# Antibody Fv variants against an actinomycete polyketide cyclase

Target, a polyketide cyclase from Actinomycetes (possibly a single domain): MTVLHTTFTLERTYPAAPERVFAAWSDPAAKARWFVPDGTHGLDFRVGGTETVDARGPDGTMLSVVSTYHDIVPDQRIVYSTTLSGGQALATVSVTTVELQEEGEGTRLVLTEQGTFLDGAEKPEWREQGTGDWLDRLGDALK

Starting Fv: VH: QVQLVQSGAEVKKPGASVKVSCKAFGYTFTDSAIHWVRQAPGQGLEWVGWIDPDDGETNYAQKFQGRVTMTRDTSISTAYMELSRLRSDDTAVYYCARLGSWDSLKSIWGQGTMVTVSS VL: DIQMTQSPSSVSASVGDRVTIACRASESWFSIFNWYQQRPGKAPQLLIYAADKLASGVPSRFSGSGSGTDFTLTINSLQPEDFATYYCQQYRFGIATFGGGTKLEIK

Backbone model:
């Protein structure tokens, strides 16, 4: 039985204004396209709102990601917490901050995540690389 | 003994359908999804889809969407895969399997069913 | 849009050698990564699950490593029964994808 704690920060520069980057996050149809193109995605983008991603694992158990939004400053900042569960077992709890800063004609995005990883069900390096991968997909969607 | 036992080899003509069975032994059939994976002669593994025997939910690879139907009969612990509008390039060994998961203790594969499509 | 690149496609080696096989996924988030062994004429068998965990009954000369999109299977001190084809496999959002396979042949 183990508990690991992590923090990571990722940065990206996008060739789009902060308003457009923010809209890609805040509009449910837009976010579903870059975040979970093939999955079941629900988004209620407001303080106190939830975001869900559900998929069946290879053994038939439900894999579930649930986020709750805690702070939203339009075009500037988003803060949310997330749980990842398989079946009824909690794997990971995390808090994520996304900051958008105007940089030239584009946007500098800084994502910081702190996570608690239980019993080796998810590995922290998988979370960091996976987060980087979908930030890259966001970049592709903004082009 | 935990095992998956498949129906025997089939020879079909183009345009026909084939239905392969996969009977589970030694475990509770509804506890795990059954995947179907095929392998053409001399080729690699290709995923066809899965069925969850508990509720009958399915998911198929896009390549097979519209041509494959997976079903199950929980009373005899048996899963089925039916592939319609067969073509010569559907010639393959078709496996049923339990694939590895987060906490997989044991993956098992059926012995395979050779399906040959020729005129 | 999942792509699995497995290399090499084949390798010749001798009993006692150490072999490393690589697999790269195009996507990693919300995924499970496995390795399978297939001996000639037999069904595949699970070798490694969750990237680095040995399946039941698998000898300790096998090991998996990697994270994110880059994964390796290592076989230390090859035995005669290890000459087989090896497949990586990713499961992500309800879809399984296999690598192209690596055939390990006796030299």

The prefixes H: and L: mark the binder's heavy and light chains, and unprefixed residues belong to the target. Numbering runs sequentially along each chain, following no antibody scheme. Every structure and effect on binding was computed, not measured.

The site included a turn at Pro58 and Asp59, preceded by Arg56 and Gly57. Strands supplied the nonpolar Val53, Leu63, Val65 and Leu84, and a helix contributed Trp126, Asp133 and Trp134. In the starting model, the heavy chain gathered around Arg56 and the turn, while the light chain reached from the turn to the helix. This Fv served as the first working design.

## H:Ser32His

Scored against the working design, the H:Ser32His mutant was predicted to bind equally well. Serine at this CDR-H1 position only grazed Asp59, and histidine did likewise, so the ring apparently added nothing useful. Elsewhere, some packing on Arg56 and Val53 disappeared, as did a close approach between L:Lys53 and Lys123. Serine was retained.

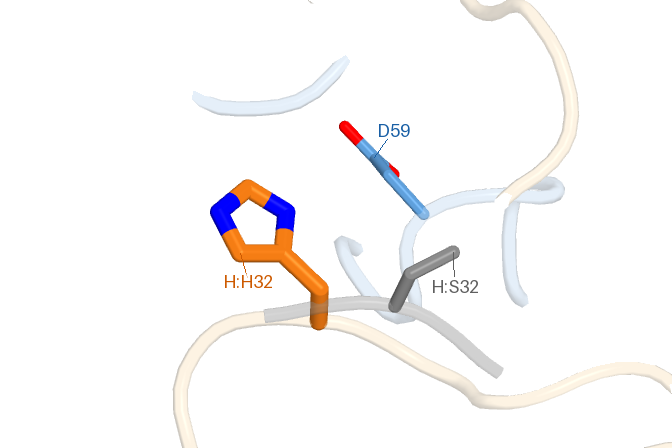
H:Ser32His beside Asp59, with the old side chain in gray, the new one in orange and the target in blue. Each close-up shows one of several predicted models, with close polar atoms joined by dashes; the text goes by what most predictions agree on, which may be fewer bonds.

## H:Gly100Leu and L:Tyr91Asp

As a result of H:Gly100Leu and L:Tyr91Asp, predicted affinity decreased. H:Gly100 in CDR-H3 had scarcely met Pro58, whereas L:Tyr91 in CDR-L3 had lain against Arg56, Gly57 and Pro58 and hydrogen-bonded to the backbone of Arg56 and Gly57. The mutant could not be placed reliably. Losing the tyrosine was a plausible cause, although the leucine may have contributed.

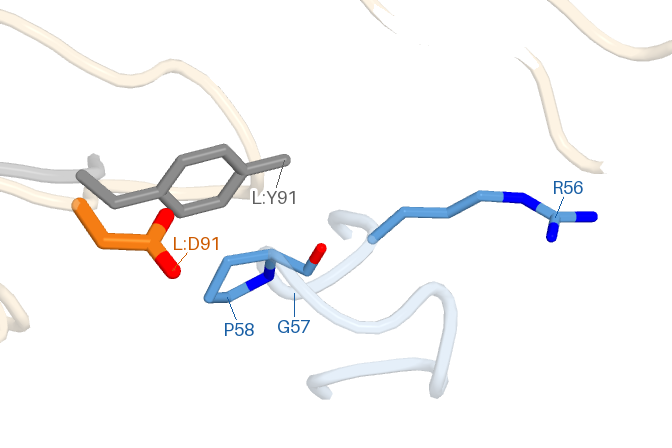
L:Tyr91Asp, overlaid on the earlier design's pose, with Arg56, Gly57 and Pro58.

## H:Ser101Glu

The binder bearing H:Ser101Glu was predicted to engage the target less tightly than the working design. The small CDR-H3 serine had rested against Asp59. No dependable pose emerged for the mutant, but a longer, negatively charged side chain next to that carboxylate would be expected to bring repulsion and perhaps crowding.

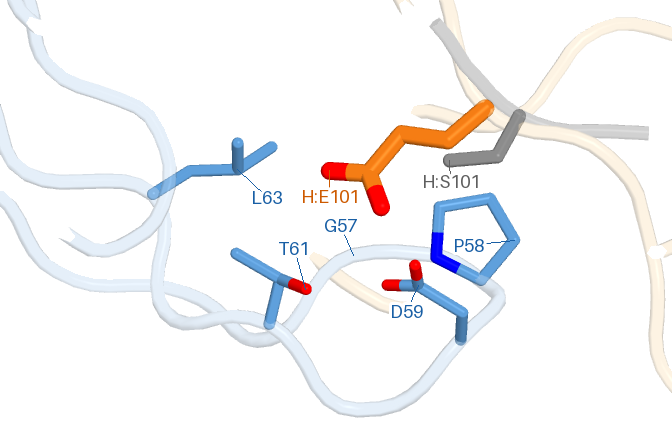
H:Ser101Glu with Gly57, Pro58, Asp59, Thr61 and Leu63.

## L:Lys53Trp and L:Phe93Tyr

The computed consequence of L:Lys53Trp with L:Phe93Tyr was weakened binding. L:Lys53 in CDR-L2 had sat near the like-charged Lys123, and L:Phe93 in CDR-L3 against Val36, Val53 and Ala55. Any relief of repulsion may have been outweighed by the indole's bulk or by a hydroxyl in nonpolar surroundings. The mutant's placement was uncertain, and neither mutation was tested alone.

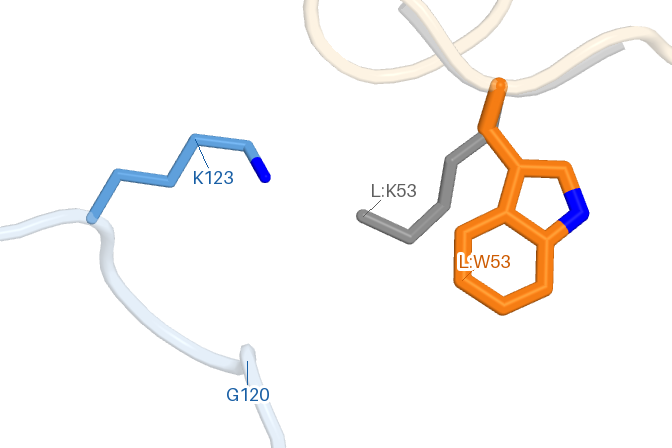
L:Lys53Trp, superimposed on the earlier design's pose, with Gly120 and Lys123.

## H:Ser32Glu and L:Ile32Thr

Scoring placed H:Ser32Glu with L:Ile32Thr below the working design in predicted binding. L:Ile32 in CDR-L1 had leaned on Pro58, and threonine offered less hydrocarbon for that contact. Glutamate, meanwhile, put an acid at a position bordering Asp59. Either could have been responsible, and no trustworthy model of the complex was obtained.

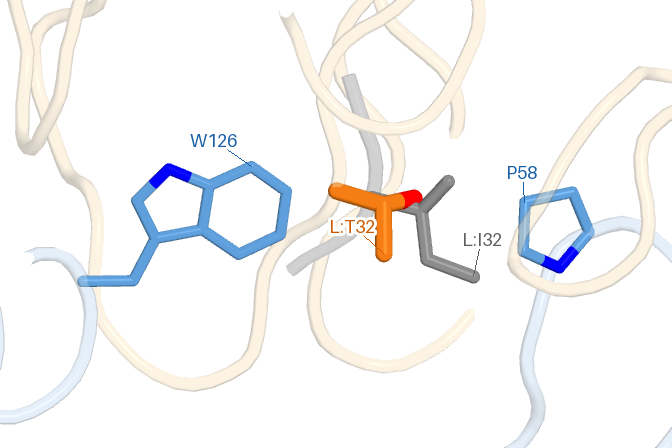
L:Ile32Thr with Pro58 and Trp126.

## H:His35Ile and L:Phe93Leu

When H:His35Ile and L:Phe93Leu were introduced, modelled binding weakened. H:His35 in CDR-H1 had formed a hydrogen bond to the Pro58 backbone, which an isoleucine side chain cannot make. Leucine remained nonpolar but lacked the flat ring that had covered Val36, Val53 and Ala55. The binding mode was unresolved, and the two effects could not be separated.

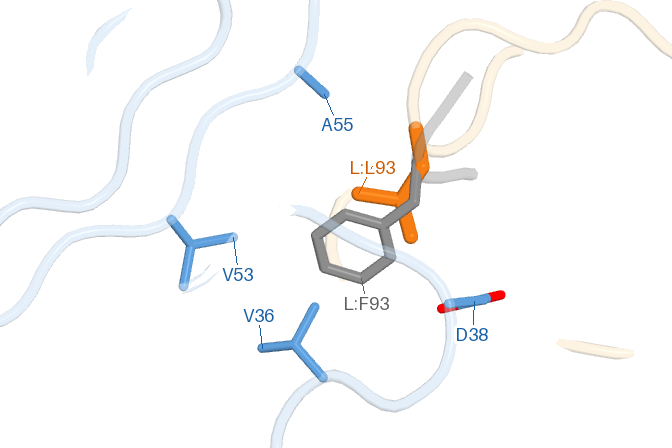
L:Phe93Leu with Val36, Asp38, Val53 and Ala55.

## H:Ala33Leu and L:Phe30Leu

The mutant combining H:Ala33Leu and L:Phe30Leu was compared with the working design, and its predicted binding was judged better. H:Ala33 in CDR-H1 had touched Asp59 and shared a backbone-to-backbone hydrogen bond with it. Leucine kept both interactions and extended the packing to Arg56, Pro58 and Gly60.

In CDR-L1, the smaller L:Leu30 retained Val65 but gave up Leu63 and Leu84, and elsewhere H:Glu57 stopped packing against Arg56. Fuller coverage of the turn offered a reasonable explanation, though neither mutation was isolated. Both entered the working design.

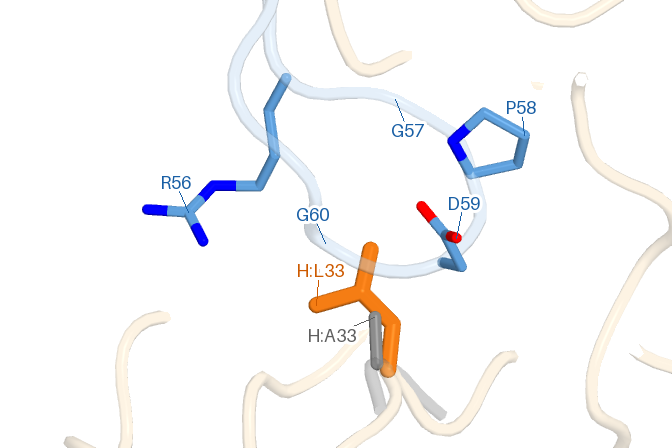
H:Ala33Leu with the target segment from Arg56 to Gly60.

## L:Tyr91Glu

As a result of L:Tyr91Glu, predicted affinity fell sharply. Tyrosine had provided both packing and backbone hydrogen bonds along the Arg56 to Pro58 segment, and without it no convincing pose was found. An acid might seem a good partner for Arg56, but this result, consistent with the earlier aspartate mutant, suggested that charge could not replace the ring and its hydroxyl.

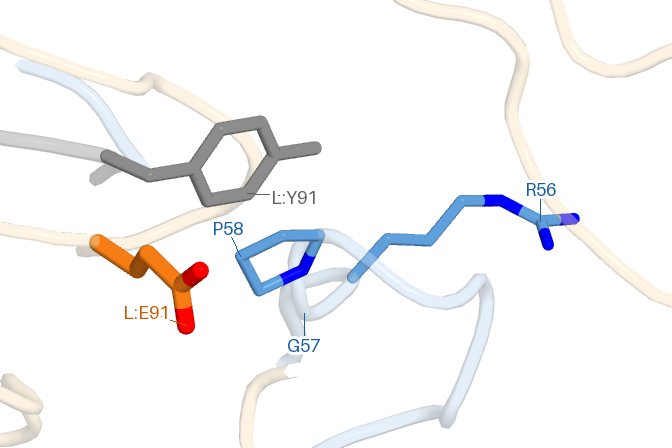
L:Tyr91Glu with Arg56, Gly57 and Pro58.

## H:Ser32Arg

The binder bearing H:Ser32Arg was expected to hold the target about as tightly as the working design. Arginine lay against Asp59, which serine had only brushed, but formed no salt bridge. The added contact may have been offset by the cost of ordering a long, flexible side chain. The mutation was not kept.

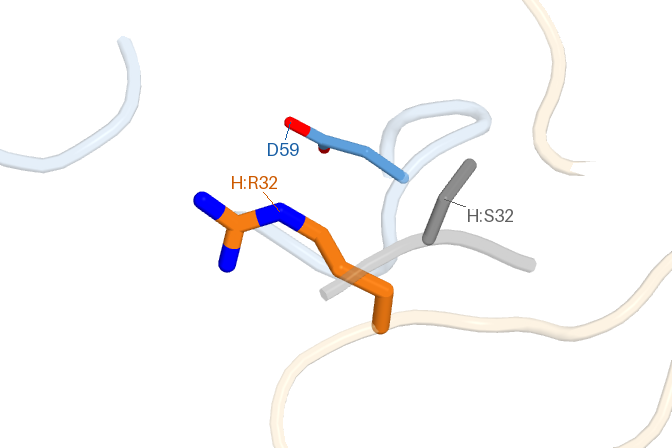
H:Ser32Arg beside Asp59.

## H:Ser32Thr and H:Ser101Thr

The predicted consequence of H:Ser32Thr with H:Ser101Thr was preserved binding. H:Thr32 gained packing against Asp59 and a hydrogen bond to its backbone. H:Thr101 touched Pro58 as well as Asp59, but lost the hydrogen bond to Asp59 that serine made in the current working design. These changes may have cancelled, and both serines stayed.

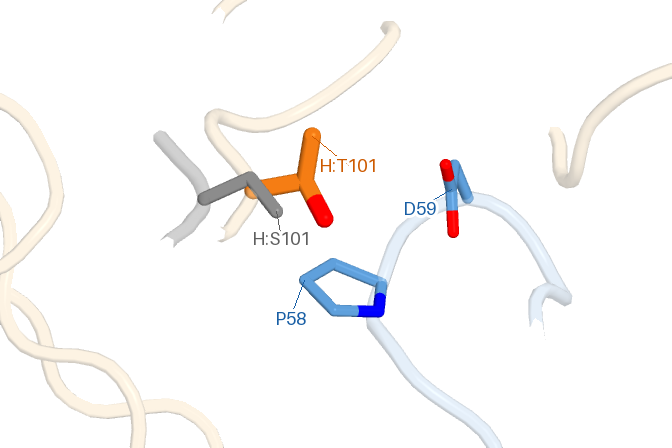
H:Ser101Thr with Pro58 and Asp59.

## H:Gly100Phe

Scoring put the predicted binding of H:Gly100Phe below that of the working design. The ring made real contact with Pro58, which glycine had hardly reached, but H:Leu33 lost its contact with Arg56. A bulky residue here probably disturbed the neighbouring fit around the turn, a reading also compatible with the earlier mutant containing H:Gly100Leu.

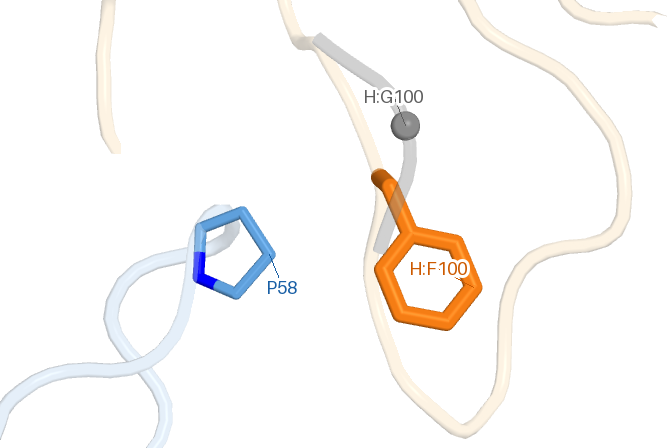
H:Gly100Phe beside Pro58.

## L:Ile32Phe

When L:Ile32Phe was introduced, computed binding improved. Isoleucine had packed against Pro58 alone, whereas phenylalanine spanned Gly57, Pro58 and Leu63. Aromatic faces associate favorably with proline rings, and the larger side chain appeared to connect the turn with the nonpolar strand surface. The earlier mutant carrying the smaller, more polar threonine fitted this interpretation. L:Phe32 was carried forward.

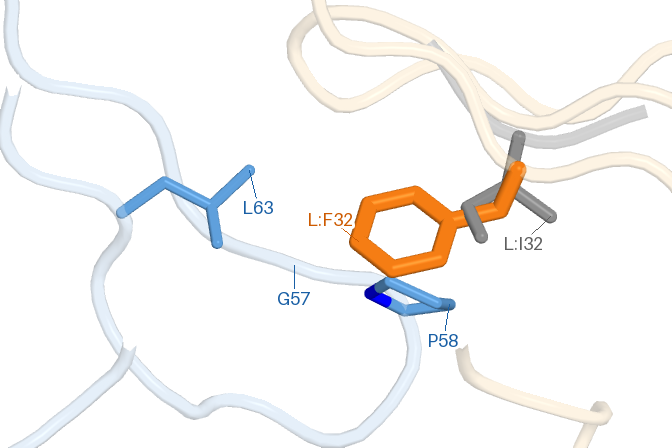
L:Ile32Phe with Gly57, Pro58 and Leu63.

## L:Ser28Glu and L:Trp29Leu

Scored against the working design, the mutant with L:Ser28Glu and L:Trp29Leu was predicted to bind far worse. In CDR-L1, L:Ser28 had hydrogen-bonded to Asp133, while L:Trp29 had nestled among Phe35, Val53, Val65 and Trp134. The mutant had no reliable pose. Glutamate may have repelled Asp133, and leucine may have left the hydrophobic patch underfilled, but their shares of the loss remained unknown.

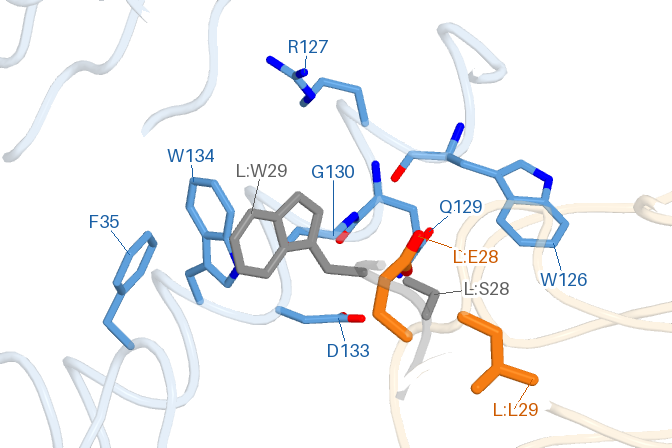
L:Ser28Glu and L:Trp29Leu, overlaid on the earlier design's pose, with target residues including Phe35, Trp126, Asp133 and Trp134.

## H:Gly100Pro

As a result of H:Gly100Pro, predicted affinity increased. The contacts did not explain this: proline, like glycine, only skimmed Pro58, while L:Phe32 lost Gly57 and L:Glu27 came near the like-charged Asp38. Proline may have restrained CDR-H3 in a suitable conformation without the bulk of leucine or phenylalanine. It joined the working design.

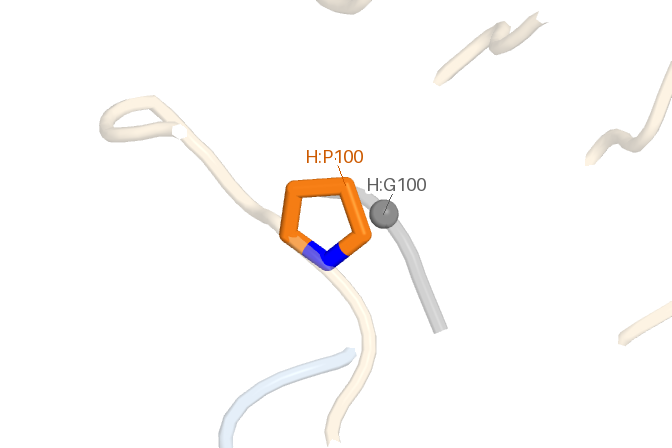
H:Gly100Pro, with no target residue close enough to be drawn.

## H:Asp31Gln

The binder bearing H:Asp31Gln was modelled as engaging the target about as tightly as the working design. Both side chains at this CDR-H1 position made only marginal contact with Asp59. The aspartate was presumably too peripheral for removal of its charge to matter, and it was left in place.

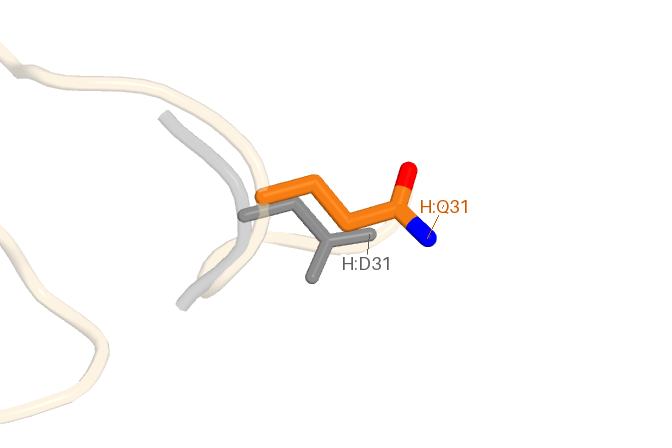
H:Asp31Gln, with no target residue near enough to appear.

## H:Trp102Phe and L:Trp29Phe

The computed consequence of H:Trp102Phe with L:Trp29Phe was weaker binding. H:Trp102 in CDR-H3 had covered Leu63, Gly86 and Ala121, but phenylalanine reached only Leu63. L:Phe29 merely grazed Val36, Val65 and Trp134, against which the tryptophan had packed. A new hydrogen bond from H:Ser101 to the Asp59 backbone and the separation of L:Glu27 from Asp38 did not compensate. The indole's size seemed to matter at one or both positions, and both tryptophans were retained.

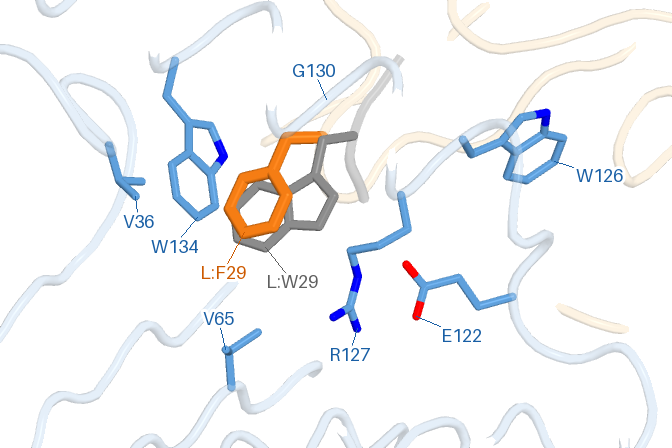
L:Trp29Phe with target residues including Val36, Val65, Trp126 and Trp134.

## The resulting design and the target's preferences

The best design carried H:Ala33Leu, H:Gly100Pro, L:Phe30Leu and L:Ile32Phe. Its predicted binding was far better than that of the starting Fv, and its interface was modelled with moderate confidence.

Final Fv: VH: QVQLVQSGAEVKKPGASVKVSCKAFGYTFTDSLIHWVRQAPGQGLEWVGWIDPDDGETNYAQKFQGRVTMTRDTSISTAYMELSRLRSDDTAVYYCARLPSWDSLKSIWGQGTMVTVSS VL: DIQMTQSPSSVSASVGDRVTIACRASESWLSFFNWYQQRPGKAPQLLIYAADKLASGVPSRFSGSGSGTDFTLTINSLQPEDFATYYCQQYRFGIATFGGGTKLEIK

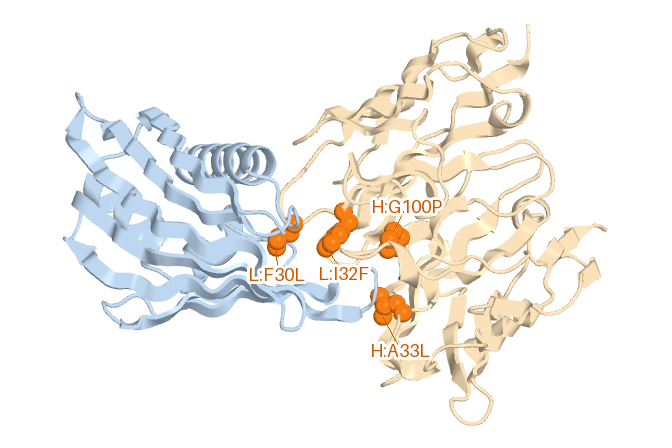
The final complex, with the target in pale blue, the binder in pale orange and side chains that differ from the start as orange spheres.

The predictions favored a close fit around the Arg56 to Gly60 segment: tyrosine at L:91 for packing and backbone hydrogen bonds, phenylalanine at L:32 against Pro58, and compact, rigid proline at H:100. Leucine at H:33 was favored jointly with leucine at L:30. In the final model, H:His35 bonded to the Pro58 backbone, and Arg56 was held by H:Trp50 and by salt bridges from H:Asp52 and H:Glu57, although these CDR-H2 residues were never varied.

On the nonpolar surface around Leu63, Val65 and Trp134, the predictions favored tryptophan at L:29 and H:102. That preference, like the one for phenylalanine at L:93, rested on paired mutations. Changes at H:31 and H:32 brought no predicted gain. The clearest things to avoid were an acid at L:91 or H:101 and a bulky side chain at H:100, while paired mutations also cautioned against glutamate at H:32 or L:28, each close to a target aspartate.